# Editing a minibinder against human GIMAP1

Midway along a helix in the AIG1-type G domain of human GTPase IMAP family member 1 (GIMAP1) sits a glycine. Having no side chain, it leaves a gap among bulkier neighbours on the surface that our 64-residue minibinder faces.

The target sequence: ESTRRLILVGRTGAGKSATGNSILGQRRFFSRLGATSVTRACTTGSRRWDKCHVEVVDTPDIFSSQVSKTDPGCEERGHCYLLSAPGPHALLLVTQLGRFTAQDQQAVRQVRDMFGEDVLKWMVIVFTRKEDLAGGSLHDYVSNTENRALRELVAECGGRVCAFDNRATGREQEAQVEQLLGMVEGLVLEHKGAHYSNEVYELAQ

The starting binder: MRRRRRRRRIRRLWRAYRKLVRKRRAMKRSGKGDPEAIEKVENQIQLVFVMIELLQKEERRDRR

Backbone model:
């Protein structure tokens, strides 16, 4: 049985923990309807999907931008490394459809700072509020957006985008997961079965 | 089983910690240290130490 490790990253309010719950098909991560939730600690959940064991790590909305001896925020960076060791097969940047902002850009910068510049080669962008497409094409949205920062990020991620309606249940929920995990399998194949790693993951083993 | 694996990880991380501290000392002593490279090593030292502390906290909880 193969394992797939996914790390959820994204700004406060993007729907990161709710997306994790949709992937797991269960209410594993704290996510309150109608309120902006703040994730402050790394947590994990898992499920079986087909012949795979899928592990999902939910992360703090805000990682400390500085690593210092007195910064307690560094603890959650270490926690993330331990929970996702020996390394993730994909990072899932969760962002709200139509609302890729400076806060999202900061989240991406924090991911690069934490994991290394090459980590975007393992990234999939997951847009929440899929229902706001109103049946339209996500690829058309991404291709036609005037948001240059978003277009550049999509290019750096190899065009890997998908959308979730986190209110979906049943067959619709499962179809979204199937699409995402299909993209993860494609990414794993592209990297010849490898997961992302860096010096810190090597030390954490 | 799980406790043995955790203890092995803690031992490996302590070895890594000491190796990184020696690397930092050598970089500072040689005068060749790019400030950015030294900062990277310092960040790695901090992260390894934090990982050790987290595993030690987990070990203490399991004993209770």

That glycine is the target's Gly78, with Glu75, Tyr81 and Leu82 nearby. The binder's second helix lies across this patch, while its first meets the end of the target chain around Leu203 and Ala204. All structures and binding effects here are computed predictions, not experimental measurements. Each mutant is built on and compared with the current lead, the best design so far.

## V50A

The binder's Val50, on helix 2, rests against the target's Cys74 and Glu75. Does trimming it to alanine compromise recognition of the target?

No, predicted recognition is about the same, and the starting design remains the current lead. Alanine keeps touching Glu75 but loses Cys74, and the binder's Lys57 loses its salt bridge. A new hydrogen bond from binder Arg12 to the target backbone may help compensate.

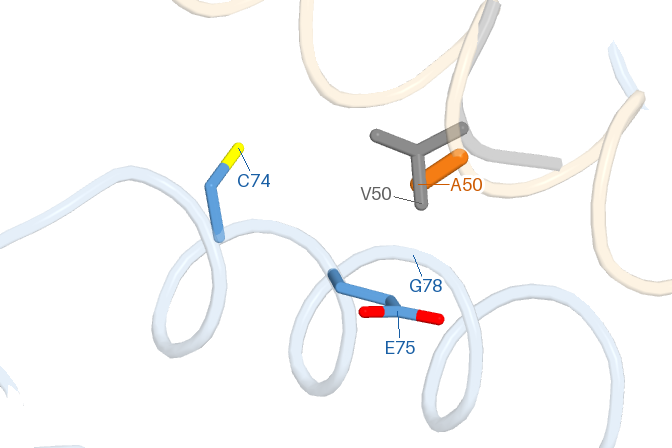
V50A beside Cys74, Glu75 and Gly78, with the old side chain gray, the new one orange and target residues blue. Throughout, dashed lines are the polar contacts of just the one model drawn; the description keeps to bonds found in a majority of the models.

## K57R

Further along helix 2, Lys57 forms a salt bridge with the target's Glu75. How does arginine here change affinity?

It probably raises it slightly, according to the prediction, and K57R is carried forward. The salt bridge persists, and binder Gln46 now leans on target Lys69. Arginine's broad, flat guanidinium group may pair a little better with the carboxylate.

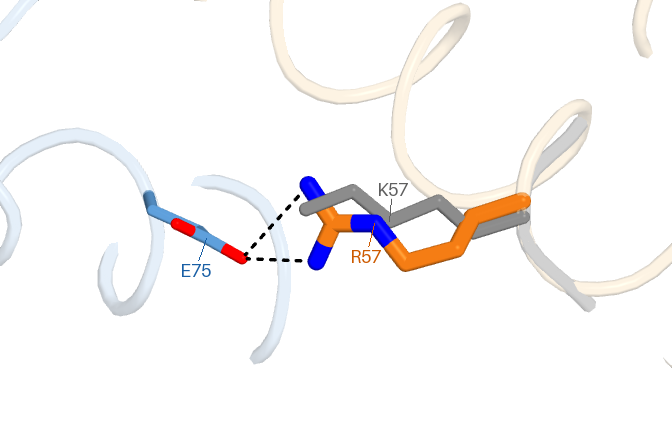
K57R with the target's Glu75.

## F49G

Phe49 sits on the binder's helix 2 without any lasting target contact. Would you expect glycine here to help the binder engage?

Yes, it is predicted to help, and this mutant becomes the current lead. Gly49 makes no lasting contact either, and glycine usually destabilizes helices, so the gain has no evident structural explanation.

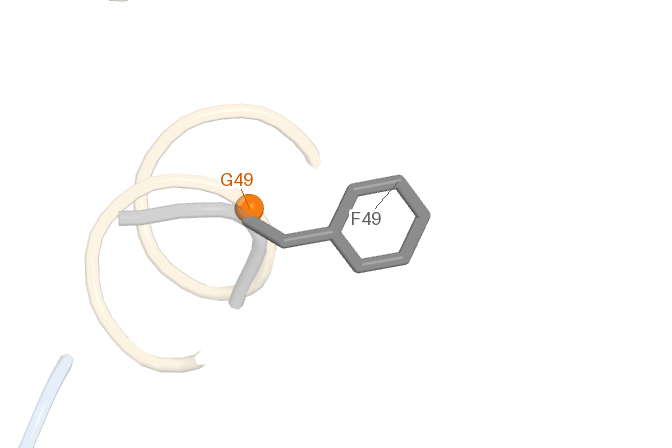
F49G, with no target residue near enough to draw.

## L47F

In the current lead, Leu47 on helix 2 lies against the target's Arg77. Does a phenylalanine mutant bind less or more avidly?

Far less avidly, the model predicts, so leucine stays. The ring reaches the target's Arg77, Gly78, Tyr81 and Met114, but binder Met51 loses touch with target Gly78 and Ala204, and binder Gln44 loses its hydrogen bond. The extra bulk probably disturbs the fit of its neighbours.

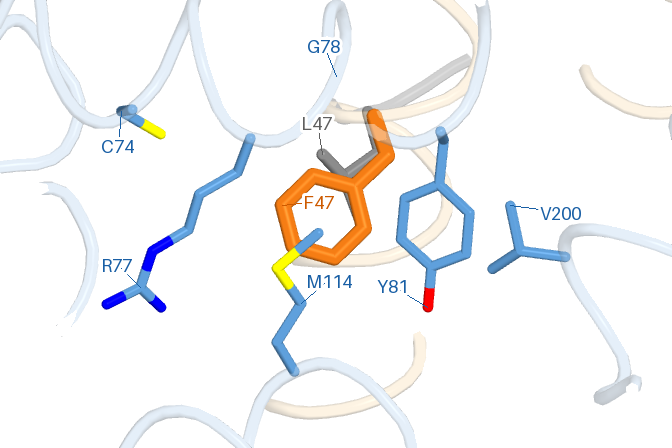
L47F among the target's Cys74, Arg77, Gly78, Tyr81, Met114 and Val200.

## Y17H + V50A

The binder's Tyr17, on helix 1, has no consistent target contact, while Val50 now touches the target's Glu75. Does a mutant with histidine and alanine at these positions gain or lose affinity?

It loses predicted affinity, and neither edit is kept. His17 finds no partner, and Ala50 touches target Cys74 instead of Glu75. V50A was neutral earlier, which casts suspicion on Y17H, but the binder has changed since then, so either edit could be responsible.

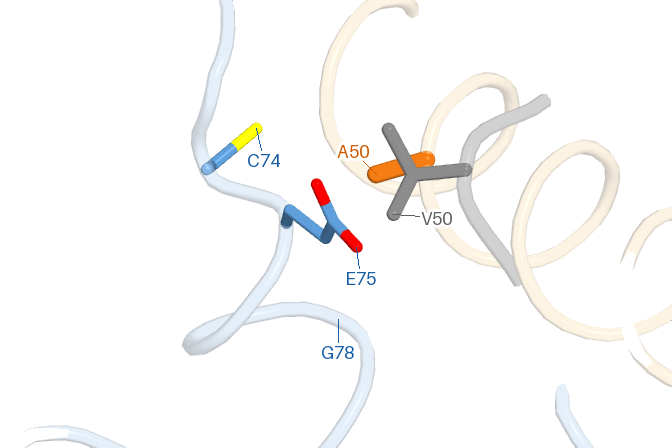
The V50A edit of this pair, near the target's Cys74, Glu75 and Gly78.

## L13I + L54S

Leu13 on helix 1 grazes the target's Leu203 and Ala204, while Leu54 on helix 2 nestles among its Glu75, His79 and Leu82. Does changing them to isoleucine and serine compromise recognition?

Yes, predicted recognition suffers badly, and both leucines stay. The mutant cannot be placed reliably on the target, so its contacts are unknown. Small, polar serine plausibly gives up hydrophobic packing, although isoleucine's different shape could also contribute.

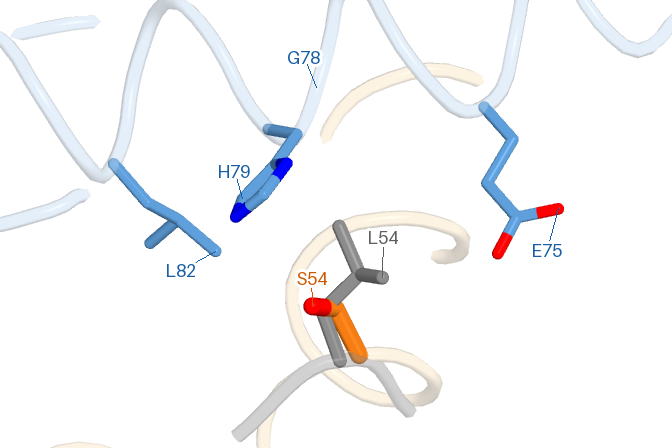
The L54S edit of this pair, with the target's Glu75, Gly78, His79 and Leu82.

## L13V

Here the binder's Leu13, with its light touch on target Leu203 and Ala204, changes alone. What does valine do to affinity?

It probably lowers it sharply, the model suggests, and the edit is dropped. Val13 settles against Ala204, while binder Met51 loses that contact and binder Gln44 loses its hydrogen bond to target Glu199. A shorter side chain that branches near the backbone may change how both helices sit, so even a light contact can matter.

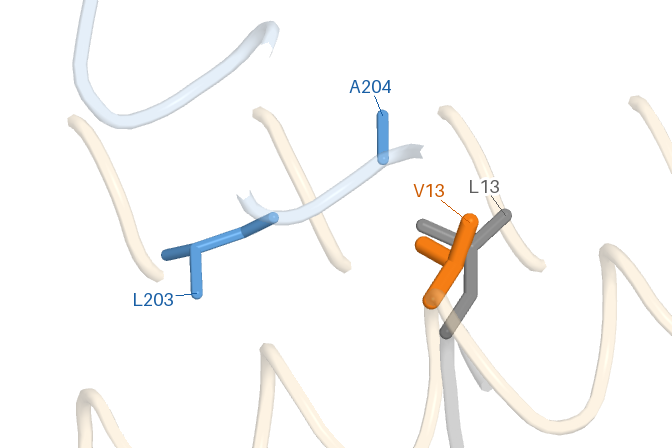
L13V next to the target's Leu203 and Ala204.

## R9L + W14Q + K19R

On helix 1, Arg9 brushes the target's Leu82, Ala85 and Ala204, while the binder's Trp14 and Lys19 have no regular partners. Should leucine, glutamine and arginine, respectively, help engagement?

Yes, they are predicted to help slightly, and all three join the current lead. Leu9 rests on Ala204, Arg19 skims target Leu203, and Gln14 stays uninvolved. Binder Met51 trades Ala204 for the target's Tyr81 and Val200. Leucine may suit its nonpolar surroundings better than arginine did, but no single edit can take the credit.

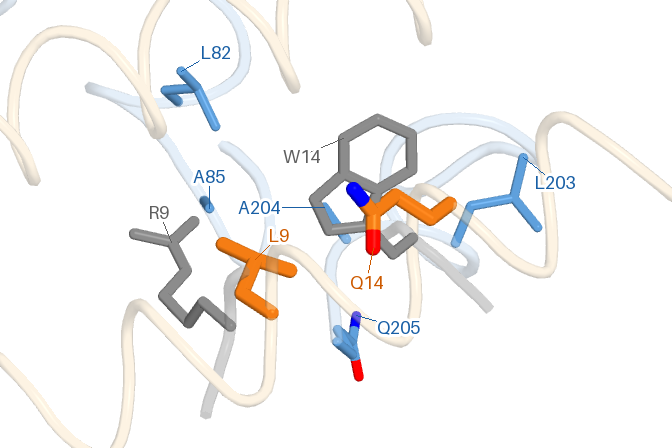
R9L and W14Q, with the target's Leu82, Ala85, Leu203, Ala204 and Gln205.

## D34S

Asp34 lies in the loop between the binder's helices and has no sustained target contact. Does the serine mutant bind less or more avidly?

About equally avidly in the model, so the current lead stands. Ser34 also stays clear of the target, which probably explains the indifference. Binder Leu54 loses contact with target Gly78 at no apparent cost.

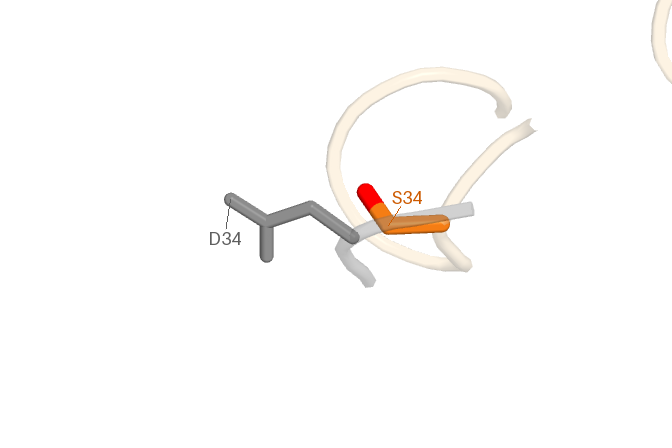
D34S, with no target residue within drawing distance.

## L54N

The binder's Leu54 sits against the target's Glu75, Gly78, His79 and Leu82. Is affinity gained or lost with asparagine in its place?

Much of the predicted affinity is lost, and leucine is retained. Asn54 only skims those same residues, and new contacts around target Glu199 and Leu203 do not make up for it. Asparagine is branched like leucine but smaller and polar, suggesting that this patch needs a substantial hydrophobic side chain.

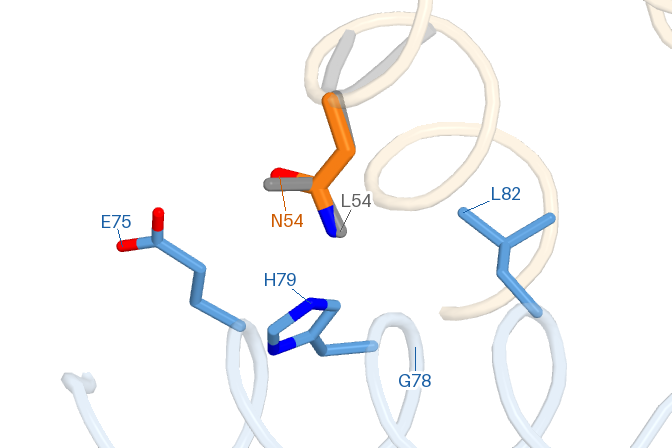
L54N facing the target's Glu75, Gly78, His79 and Leu82.

## Q44N + Q46P

On helix 2, Gln44 hydrogen-bonds to the target's Glu199, and the binder's Gln46 now lacks a stable contact. Do asparagine at 44 and proline at 46 compromise recognition?

No, predicted recognition improves, and the pair is carried forward. Asn44 only lightly meets target Glu199 and Val200, Pro46 brushes target Lys69 and Cys74, and binder Val50 gains contact with Lys69. Proline can bend a helix and may adjust its fit against the target's loop, though the two edits cannot be separated.

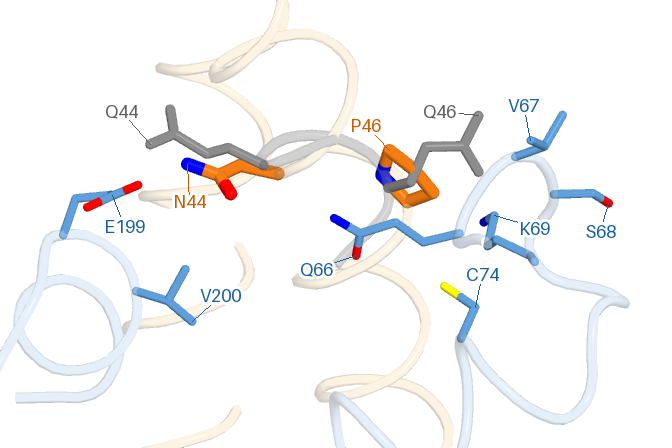
Q44N and Q46P, with the target's Gln66, Val67, Ser68, Lys69, Cys74, Glu199 and Val200.

## M51A

Met51, on the binder's helix 2, spans the target's Gly78, Tyr81, Leu82 and Val200. How does shortening it to alanine change affinity?

Computed affinity falls steeply, so methionine stays. No trustworthy bound arrangement emerges. The long, flexible side chain probably fills the hollow over Gly78, which a methyl group would leave empty.

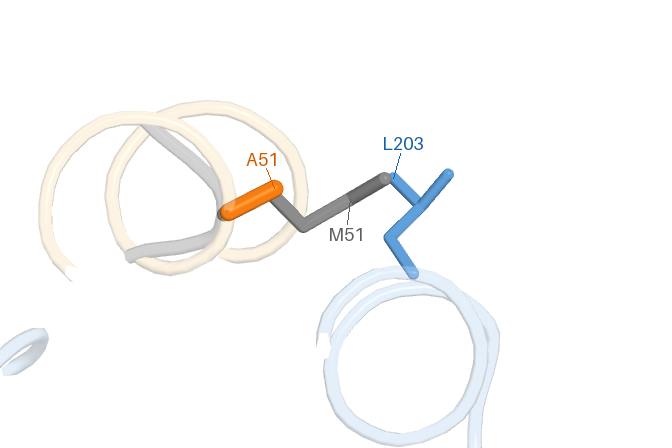
M51A, with the old binder overlaid on the new pose and the target's Leu203 drawn.

## V50D

The binder's Val50 now touches the target's Lys69, Cys74 and Glu75. Would you expect aspartate to help engagement?

No, it is predicted to hinder it, and valine remains. Asp50 keeps only Glu75, and helix 1 rearranges its contacts at the end of the target chain. Since alanine alone was tolerated earlier, the likely problem is placing a negative charge beside a glutamate.

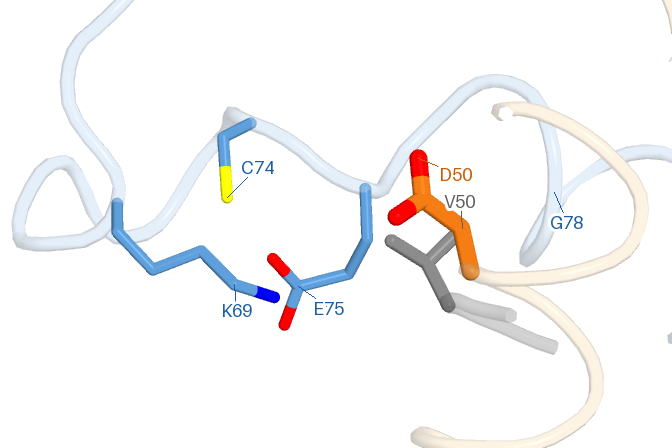
V50D near the target's Lys69, Cys74, Glu75 and Gly78.

## N44W

The binder's Asn44 just reaches the target's Glu199 and Val200. Does a tryptophan mutant bind less or more avidly?

Slightly less avidly, by prediction, so asparagine is kept. Trp44 lies more fully against both residues, but binder Val50 loses target Lys69, and binder Leu13 shifts from target Ala204 to Leu203. Accommodating the large ring may cost a little more than its packing returns.

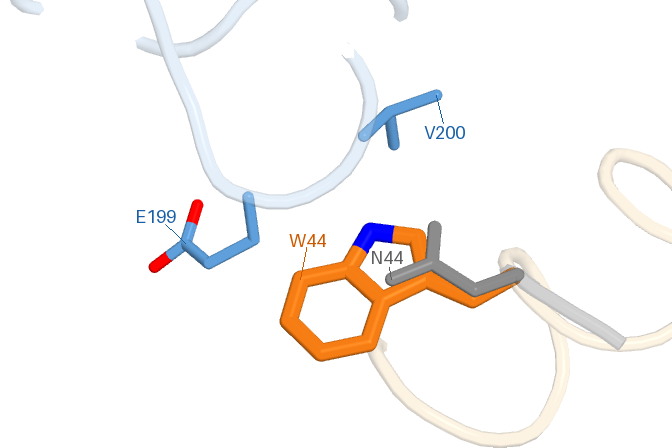
N44W beside the target's Glu199 and Val200.

## L20Y

Leu20, on the binder's helix 1, makes glancing contact with the target's Leu203. Does the tyrosine mutant gain or lose affinity?

It gains predicted affinity and becomes the current lead. Tyr20 lies against Leu203 and the target's Glu199, and hydrogen-bonds to the latter. Binder Arg12 and Leu13 also shift their contacts to Leu203. Tyrosine seems suited to this mixed surface, offering a ring to the leucine and a hydroxyl to the glutamate.

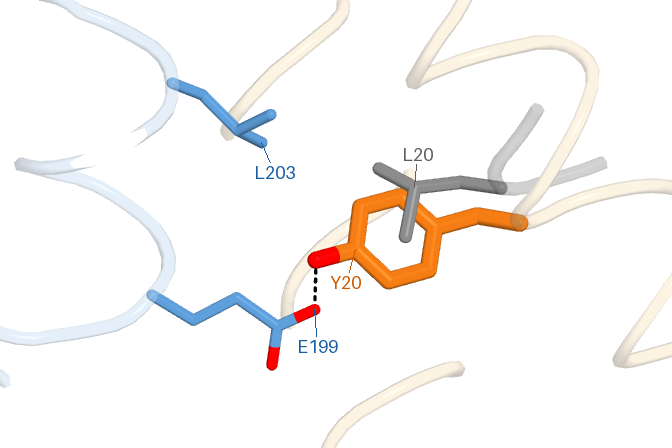
L20Y with the target's Glu199 and Leu203.

## What GIMAP1 wants from a binder

The best design carries R9L + W14Q + K19R + L20Y + Q44N + Q46P + F49G + K57R. It is predicted to bind far better than the start, with a confidently modelled interface.

Its sequence: MRRRRRRRLIRRLQRAYRRYVRKRRAMKRSGKGDPEAIEKVENNIPLVGVMIELLQREERRDRR

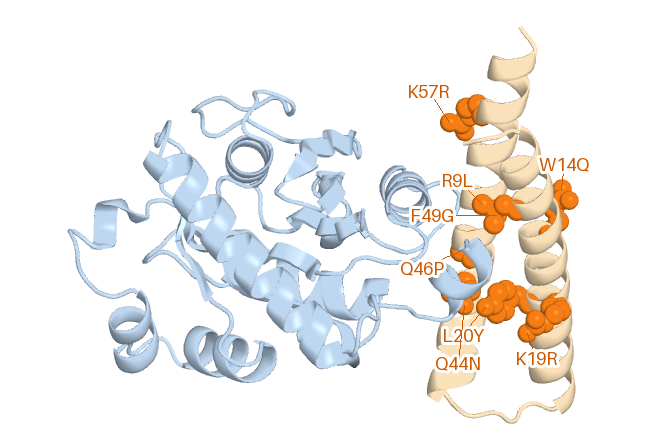
The final complex, with the target pale blue, the binder pale orange and side chains that differ from the start as orange spheres.

The predictions favor a hydrophobic stripe along the binder's helix 2: Leu47 against target Arg77, Tyr81 and Val200, Met51 over target Gly78, and Leu54 beside target His79 and Leu82. On helix 1, they favor leucine at 13, next to the target's Leu203.

Around that core, they favor partners for the target's glutamates: tyrosine at binder position 20 for Glu199 and, by a slight margin, arginine at 57 for Glu75. Position 50 suits a small nonpolar residue. The binder's Leu9, Asn44 and Pro46 are supported only as parts of combined edits, and the benefit of Gly49 remains unexplained.

The predictions argue against shrinking binder residues 13 or 51, putting an aromatic ring at 47, making 54 polar or making 50 acidic, and mildly against tryptophan at 44. Extra contacts appear to be worth little when they unsettle the existing fit.